A lone histidine stands out on the helical face studied here, among many glutamates, a pair of arginines and a scattering of hydrophobic side chains. The face belongs to a zinc-ribbon domain-containing protein from Atribacterota, possibly represented by just one of its domains, and the binder is an antibody Fv.

Target sequence: MVLEGEVLKNYWNIFRLKMHLRSLIGEKDQGFLSLGKKAFQLIHDKELEREDLKENVQEILSIEDEIDQVREALHREMGQPPRKQCQSCGKYIDTYARYCPHCGNIQERSKSE

Starting binder: VH: QVQLVQSGSELKKPGASVKVSCKASEYLSTKPYMNWVKQAPGQGFEWMGWILTVIGKTTYAQGFTGRFVFSLDTSVSTAYLQISSLKAEDTATYYCANRFKRALAYWGQGTTVTVSS VL: DVVMTQTPPSLPVNPGEPASISCRSSQSLLDSNGDNLLHWYLQKPGQSPQLLIYKASNRASGVPDRFSGSGSGTDFTLKISWVEAEDVGVYFCSQSNYEPETFGGGTKLEIK

Folding the sequences together gives this model.
Amino acid sequence: MVLEGEVLKNYWNIFRLKMHLRSLIGEKDQGFLSLGKKAFQLIHDKELEREDLKENVQEILSIEDEIDQVREALHREMGQPPRKQCQSCGKYIDTYARYCPHCGNIQERSKSE
Amino acid sequence: QVQLVQSGSELKKPGASVKVSCKASEYLSTKPYMNWVKQAPGQGFEWMGWILTVIGKTTYAQGFTGRFVFSLDTSVSTAYLQISSLKAEDTATYYCANRFKRALAYWGQGTTVTVSS
Amino acid sequence: DVVMTQTPPSLPVNPGEPASISCRSSQSLLDSNGDNLLHWYLQKPGQSPQLLIYKASNRASGVPDRFSGSGSGTDFTLKISWVEAEDVGVYFCSQSNYEPETFGGGTKLEIK
């Protein structure tokens, strides 16, 4: 059986996620542009207060979070989930594994640094 | 801000099916995941899984891998939860939700499904 | 699945008094970025849940600064520096460090 349909579906999914990511990055750039224009005008008018830019910042933070979510989805579609070492036997296992499939010991989520 | 408006509450008999809708305001298409959450009467929450809005890929929590189906109609910015072969234990309020910073930040108002003889 | 244990299950408080709610997880909620993936929600009577605190200590937009979260790893606390009538409802913690996401059993806040 030829698996070309599943391979093409996977490439199409990756393509659509990449297009969406590119669109979100563009929205982020527009958000920064809007923030900069508003800040410039308020500084020029000597009227800048912290609350004046709060909505713009929250919008950018929301877009950044959407970018992070799409990057996670894209990583999942392009490859294997990240791996960690079993805390007991040291073999590589899925990052989200609660139990090591090799030794059976319970796992905590990996800590970086 | 995202507003999620769900379909109205439903009274069903065992064995029937129900399809709960979750319509997003203008910005649903920018939220990558739609999550579904169950709250049985007088109880806490069970996360049911998600659908990835860009590509339609689904993940179901264990316990929700059979009779529960998530789907999308992007032309009307709407996500759906379909439950087939309804059982009494399916009586609950079902929520759709989007994340911010890994938390479920934006919730629909909930749809109560009551399954009784 | 990660077990989330909330205490107390019921919390009667006089208006203007502080309140404290505890949440303990069976696994560390500290992720590889140094974030504690523990969140707090309020469900007011007849309403859907409202996010109060994300990642242990960050207030969600529009949440009054009388709400604060603290803790790390497995032990977390939500504090209300003074309780108001509008705070009545059920408080839930949740963790999103492990799939499936799991929730605490809830704490019902009541005015005495």
């Amino acid at each position: 059986m030829v698996l070309e349909g599943e391979v093409l579906k996977n490439y199409w999914n990756i393509f659509r996620l990449k297009m969406h990511l590119r669109s979100l990055i563009g929205e982020k750039d527009q958000g920064f542009l809007s923030l900069g224009k508003k800040a410039f005008q308020l500084i020029h008018d000597k009227e800048l207060e912290r609350e004046d830019l709060k909505e713009n910042v929250q919008e950018i933070l929301s877009i950044e979070d959407e970018i992070d979510q799409v990057r996670e989805a894209l990583h999942r579609e392009m490859g294997q989930p990240p791996r960690k070492q079993c805390q007991s036997c040291g073999k590589y296992i899925d990052t989200y594994a609660r139990y090591c499939p090799h030794c059976g010991n319970i796992q905590e989520r990996s800590k970086s640094e | 801000q995202v507003q999620l408006v769900q379909s109205g509450s439903e009274l069903k008999k065992p064995g029937a099916s129900v399809k709960v809708s979750c319509k997003a305001s203008e910005y649903l298409s920018t939220k990558p995941y739609m999550n579904w959450v169950k709250q049985a009467p007088g109880q806490g929450f069970e996360w049911m899984g998600w659908i990835l809005t860009v590509i339609g890929k689904t993940t179901y929590a264990q316990g929700f891998t059979g009779r529960f189906v998530f789907s999308l109609d992007t032309s009307v910015s709407t996500a759906y939860l379909q439950i087939s072969s309804l059982k009494a234990e399916d009586t609950a309020t079902y929520y759709c939700a989007n994340r911010f910073k890994r938390a479920l930040a934006y919730w629909g108002q909930g749809t109560t499904v009551t399954v009784s003889s | 699945d990660v077990v989330m244990t909330q205490t107390p299950p019921s919390l009667p408080v006089n208006p203007g008094e502080p309140a404290s709610i505890s949440c303990r997880s069976s696994q560390s909620l500290l992720d590889s970025n140094g974030d504690n993936l523990l969140h707090w929600y309020l469900q007011k009577p007849g309403q859907s849940p409202q996010l109060l605190i994300y990642k242990a200590s960050n207030r969600a937009s529009g949440v009054p600064d009388r709400f604060s979260g603290s803790g790390s790893g497995t032990d977390f606390t939500l504090k209300i520096s003074w309780v108001e009538a509008e705070d009545v409802g059920v408080y839930f913690c949740s963790q999103s460090n492990y799939e499936p996401e799991t929730f605490g059993g809830g704490t019902k806040l009541e005015i005495k």

Residues are numbered sequentially along each chain, without an antibody numbering scheme, and binder residues are marked heavy or light. All structures and binding changes are computed rather than measured, with each mutant scored on its predicted interface.

The starting design touches the target through its heavy chain. CDR-H1 lies against target S62, E66, Q69 and V70, and CDR-H3 against target L61, S62, D65 and Q69. CDR-H2 reaches the histidine, target H20, along with target N13, R16, L17, A73, R76 and E77. This design is the best design so far until a mutant scores above it.

## Mutant 1: heavy Y33R

Heavy Y33R scores far below the starting design. The tyrosine in CDR-H1 packs against target Q69, whereas with arginine the complex cannot be modelled reliably, so there are no new contacts to read. A flat, rigid ring probably supplies a packing surface that a flexible, charged chain cannot reproduce.

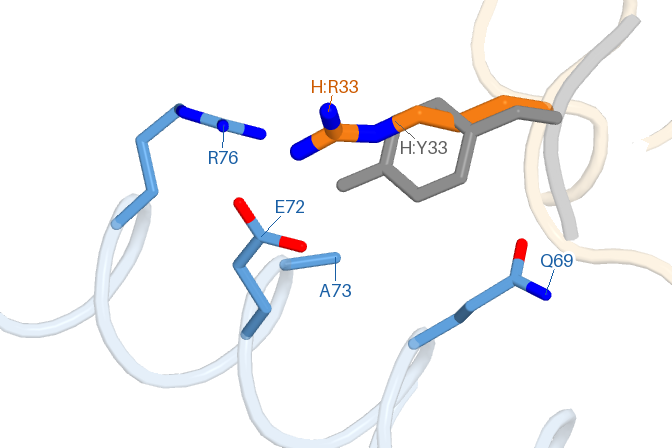
Heavy Y33R is overlaid on the earlier pose near target Q69, E72, A73 and R76, with the old side chain gray, the new one orange and target residues blue. Here and below, any dashes link polar atoms that lie close in one sampled model; only those that persist from model to model count as bonds in the text.

## Mutant 2: heavy I55H

With heavy I55H, the design falls far below the best design so far. The isoleucine in CDR-H2 rests on target N13, R16, L17 and E77, and the histidine version finds no dependable placement. Even charged residues have hydrocarbon stems, and these, together with the leucine, plausibly suit an aliphatic side chain better than a polar ring.

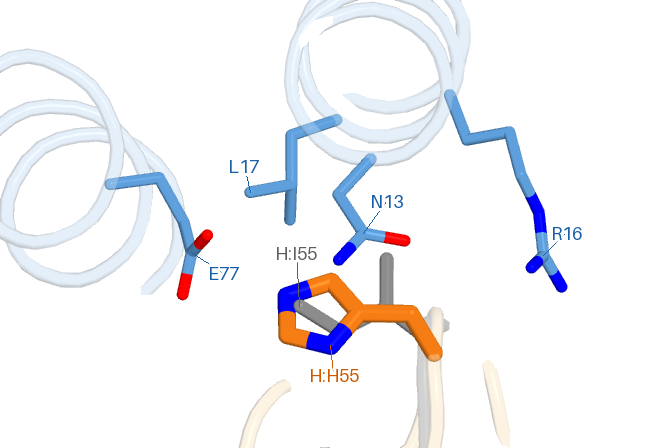
Heavy I55H is shown on the earlier pose beside target N13, R16, L17 and E77.

## Mutant 3: heavy I55E, light S32H

Combining heavy I55E with light S32H also scores far below the starting design, and leaves the binding arrangement uncertain. Light S32, in CDR-L1, has no consistent target contact to lose, which makes the heavy mutation the likelier cause, though neither is tested alone. Glutamate might pair with target R16, but it would also put a charge against target L17 and near the like charge of target E77.

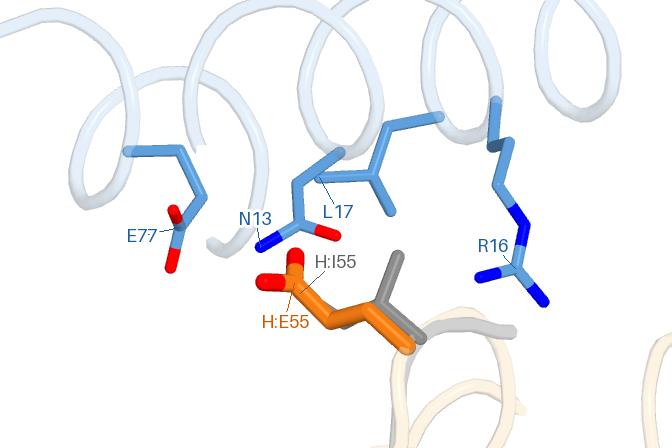
Heavy I55E is superimposed on the earlier pose with target N13, R16, L17 and E77.

## Mutant 4: heavy Y33P

Heavy Y33P lands far below the best design so far. The ring that lies on target Q69 is gone, and the predicted docking becomes unreliable. Proline may also distort the loop, but since arginine fares similarly, loss of the tyrosine is the simplest explanation for both.

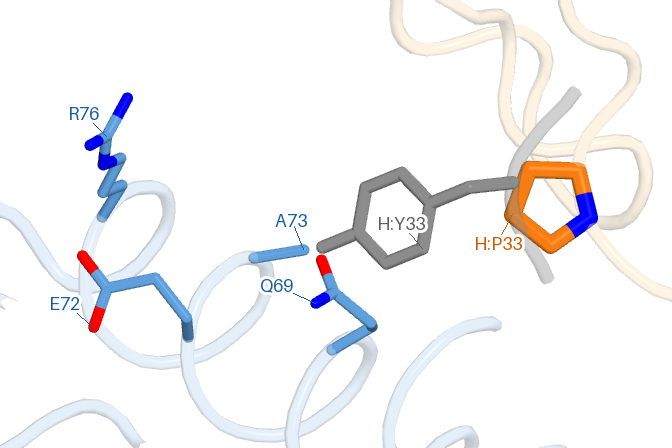
Heavy Y33P appears with target Q69, E72, A73 and R76.

## Mutant 5: heavy K101D

The heavy K101D mutant scores far below the starting design. This CDR-H3 lysine makes a backbone hydrogen bond to target D65, and no trustworthy complex emerges once it is replaced. Aspartate could in principle keep a backbone bond, so the likely trouble is charge reversal next to an acidic target residue.

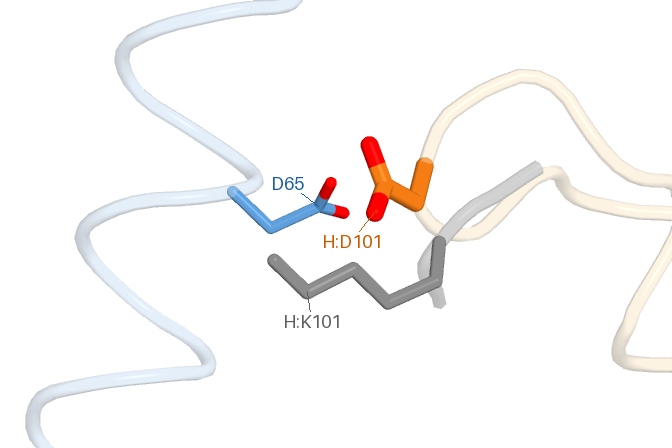
Heavy K101D is drawn beside target D65.

## Mutant 6: heavy T30E

Heavy T30E, too, comes in far below the best design so far. The threonine in CDR-H1 only grazes target H20 and E66, yet with glutamate the antibody has no well-defined position. Repulsion from target E66 and neighbouring acids is a reasonable inference. A residue that contributes little can still be sensitive to what replaces it.

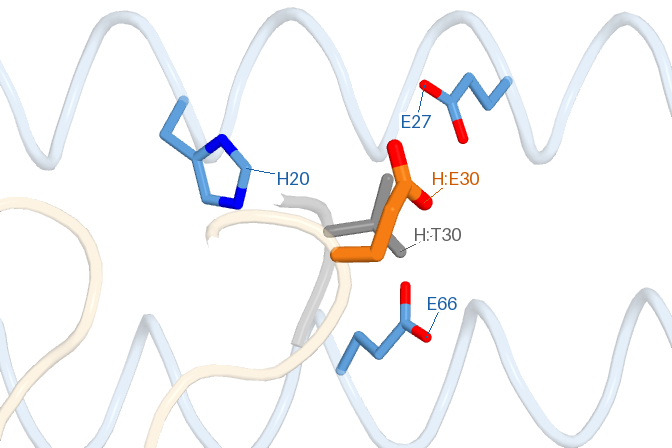
Heavy T30E is laid onto the earlier pose near target H20, E27 and E66.

## Mutant 7: heavy R102K

Heavy R102K scores above the starting design. The arginine in CDR-H3 has no lasting contact with the target, while the lysine forms a salt bridge with target E72 as the pose shifts. Both are positive, so the gain presumably comes from geometry, with the slimmer lysine placing its charge more favorably. The mutation is carried forward in the new best design so far.

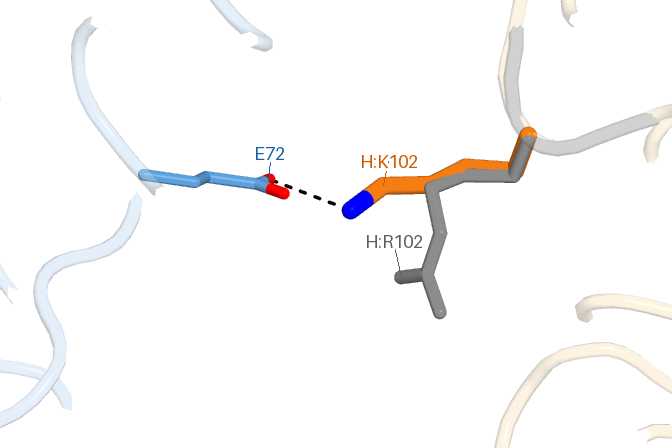
Heavy R102K is shown with target E72, the old binder overlaid on the new pose.

## Mutant 8: heavy T30K/Y33M/I55R

Together, heavy T30K/Y33M/I55R score far below the best design so far. In the shifted pose, heavy T30 brushes target H20, L24, E27 and E66, heavy Y33 lies on target Q69, and heavy I55 meets target N13, L17 and E77. The mutant cannot be placed with confidence. It removes two packing residues that already appear sensitive, so it says little about lysine at heavy position 30.

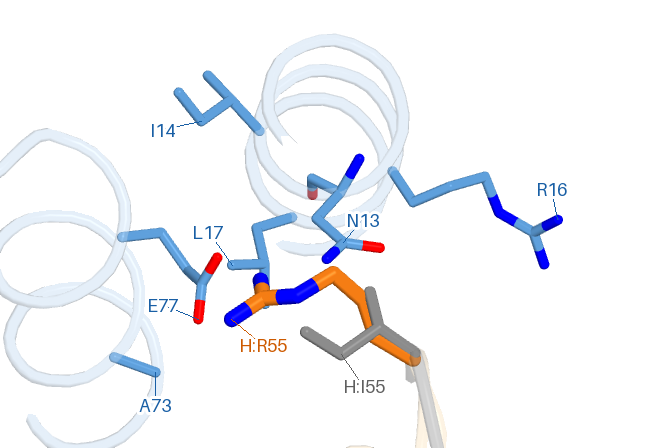
Heavy I55R is overlaid on the earlier pose among target N13, I14, R16, L17, A73 and E77.

## Mutant 9: heavy T30K/P32K/I55L

Heavy T30K/P32K/I55L drops far below the best design so far, again without a credible docked structure. Heavy P32 sits against target E66, Q69 and V70, where a long lysine may not fit. Leucine keeps heavy position 55 hydrophobic but moves its branch point, which could disturb packing on target L17. Neither effect can be separated from the other or from heavy T30K.

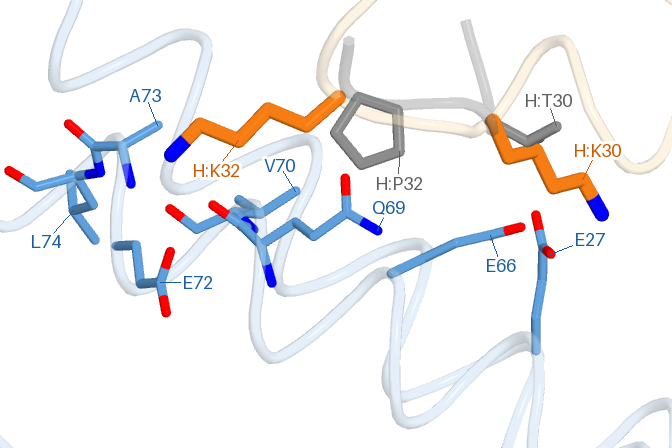
Heavy P32K and T30K are shown on the earlier pose with target E27, E66, Q69, V70, E72, A73 and L74.

## Mutant 10: heavy V54I/R99M, light S28T

The mutant carrying heavy V54I/R99M and light S28T scores about level with the best design so far. Isoleucine preserves the valine's packing on target R16, L17 and H20 and adds a backbone hydrogen bond to target R16. Heavy R99 only skims target D65 and Q69, whereas methionine packs against that glutamine and makes a backbone hydrogen bond to it. Light position 28 makes no regular contact either way. The added contacts bring no net predicted gain, and these mutations are not kept.

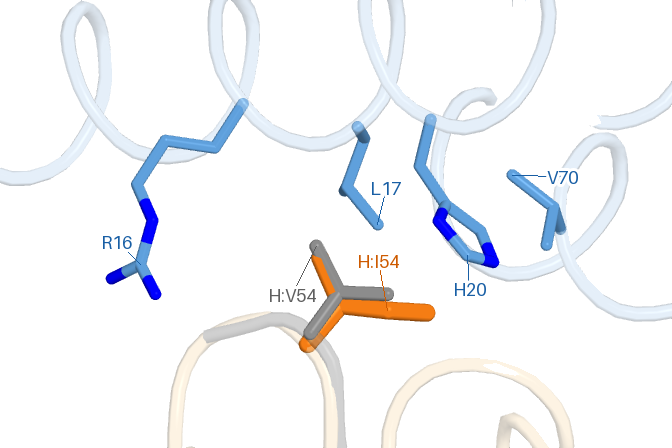
Heavy V54I is pictured against target R16, L17, H20 and V70.

## Mutant 11: heavy T30R/K31H

Heavy T30R/K31H scores neither clearly above nor below the best design so far. Where threonine makes only glancing contact, arginine forms salt bridges with target E27, E59 and E66 and packs on target E66. The pose moves, bringing heavy Y33 onto target A73. However, heavy K31 gives up its own packing and salt bridge with target E66, and the histidine finds no stable partner. Gains and losses may cancel, and the pair is not carried forward.

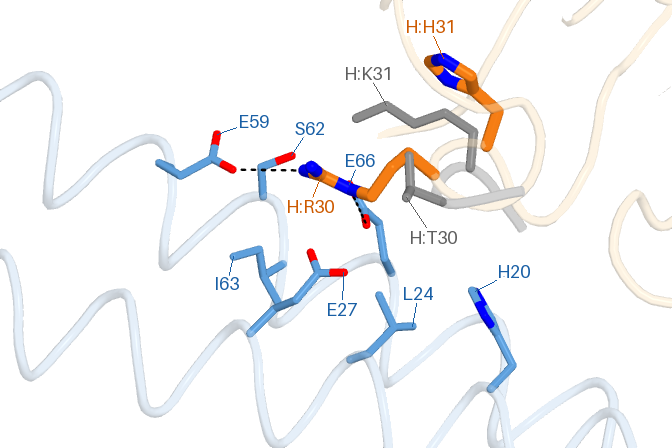
Heavy T30R and K31H are drawn with target H20, L24, E27, E59, S62, I63 and E66.

## Mutant 12: heavy T30D/V54P

With heavy T30D/V54P, the score sinks far below the best design so far, and the complex is too uncertain to interpret. Aspartate brings negative charge toward target E27 and E66, echoing heavy T30E. Proline may reshape the CDR-H2 tip, where valine lies on target R16, L17 and H20. Either could account for the result.

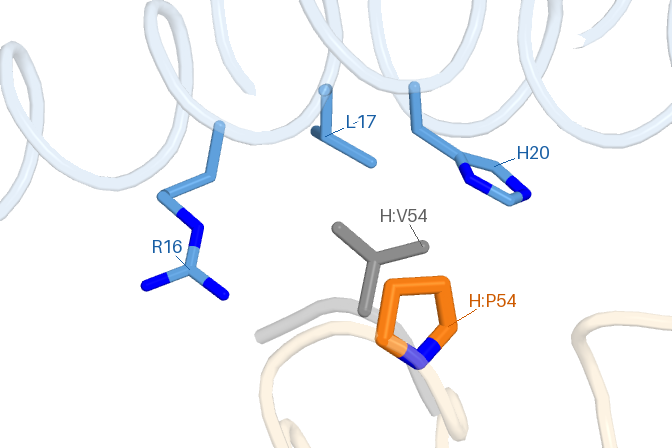
Heavy V54P is superimposed on the earlier pose beside target R16, L17 and H20.

## Mutant 13: heavy T30R/P32A, light S61I

Heavy T30R/P32A with light S61I scores above the best design so far. The arginine replaces the threonine's faint contacts with salt bridges to target E27 and E59, this time with heavy K31 retained. Alanine keeps the proline's packing on target Q69, loses that on target E66 and V70, and gains a backbone hydrogen bond to target E66. Unlike proline, it has an amide hydrogen to donate. In CDR-L2, the isoleucine reaches target Q58, which serine does not steadily touch. Any of these could contribute, and all three mutations are carried forward.

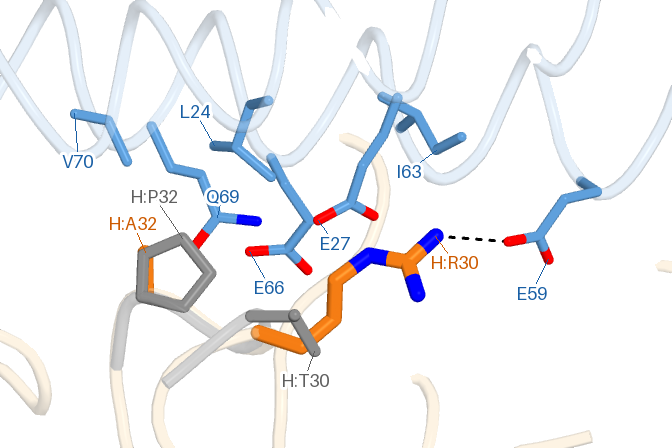
Heavy T30R and P32A appear with target L24, E27, E59, I63, E66, Q69 and V70.

## Mutant 14: heavy S29G/F100V

Heavy S29G/F100V scores below the new best design so far. Glycine retains the serine's backbone hydrogen bond to target H20. Phenylalanine spans target S62 and D65, but the smaller valine scarcely reaches the aspartate, and light I61 also loses its packing on target Q58. Reduced packing is the likely cost, although extra flexibility from glycine cannot be excluded. Neither mutation is kept.

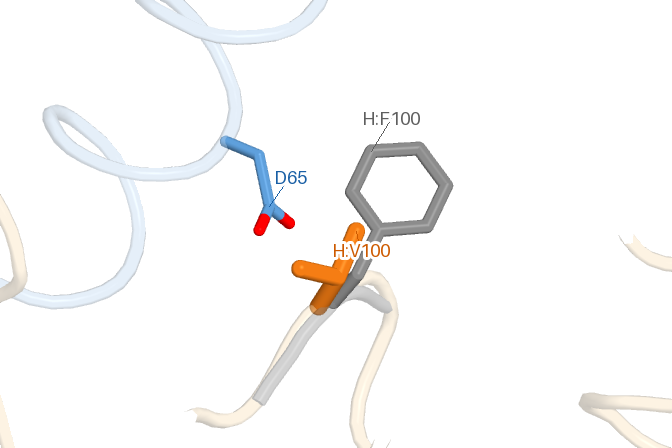
Heavy F100V is shown near target D65, with the old binder laid onto the new pose.

## Mutant 15: heavy K31H/L52V

The heavy K31H/L52V pair scores above the best design so far. Histidine still packs on target E66 and exchanges the lysine's salt bridge for a hydrogen bond. In CDR-H2, valine gives up the leucine's packing on target A73 and only grazes that residue and target L17. Meanwhile, heavy R30 loses its bridge to target E27 but hydrogen bonds to target S62 and packs on target I63, and heavy A32 settles against target V70.

The smaller side chains may let CDR-H1 seat more closely, though neither mutation is isolated. Heavy H31 has no stable partner in mutant 11, so its role appears to depend on its neighbours. Both mutations are kept.

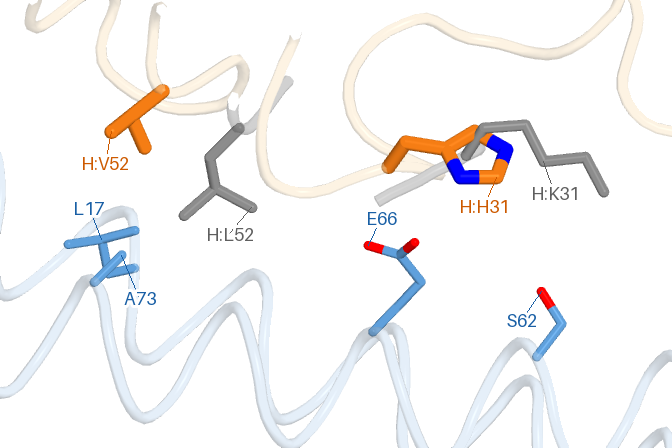
Heavy K31H and L52V are drawn with target L17, S62, E66 and A73.

## Reading the interface

The best design overall carries heavy T30R/K31H/P32A/L52V/R102K and light S61I. It scores far above the starting design, and its interface is predicted with confidence.

Final binder: VH: QVQLVQSGSELKKPGASVKVSCKASEYLSRHAYMNWVKQAPGQGFEWMGWIVTVIGKTTYAQGFTGRFVFSLDTSVSTAYLQISSLKAEDTATYYCANRFKKALAYWGQGTTVTVSS VL: DVVMTQTPPSLPVNPGEPASISCRSSQSLLDSNGDNLLHWYLQKPGQSPQLLIYKASNRAIGVPDRFSGSGSGTDFTLKISWVEAEDVGVYFCSQSNYEPETFGGGTKLEIK

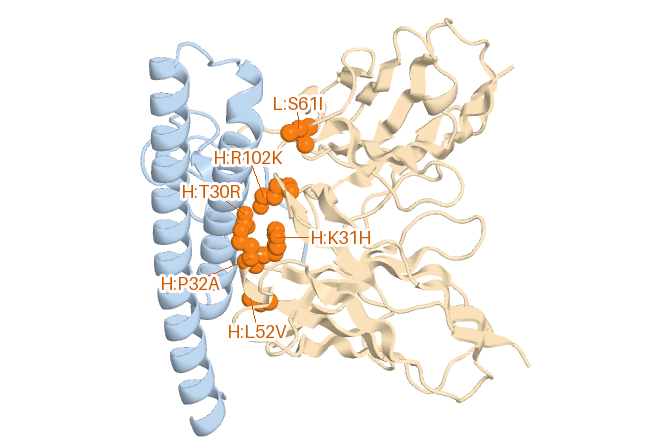
The whole final complex has the target in pale blue, the binder in pale orange and the side chains that differ from the start as orange spheres.

The predictions favor well-placed positive charge facing the target's acids: heavy R30 at target E59, heavy K102 at target E72, and heavy K101 beside target D65. Heavy K57 pairs with target E77 and light E99 with target R76, though neither is varied. Around target E66, the favored combination is a hydrogen-bonding histidine at heavy position 31 and a small residue with a free backbone amide at heavy position 32.

For packing, the predictions favor aromatic rings, with heavy Y33 on target Q69 and A73 and heavy F100 on target S62 and D65. The patch around target L17 suits branched aliphatic residues: valine or isoleucine at heavy position 54, and isoleucine at heavy position 55. The models argue against acids at heavy positions 30 and 101, replacing heavy Y33, and polar or charged residues at heavy position 55. More tentatively, since these come only in combinations, they disfavor proline at heavy position 54, lysine at heavy position 32 and a small side chain at heavy position 100.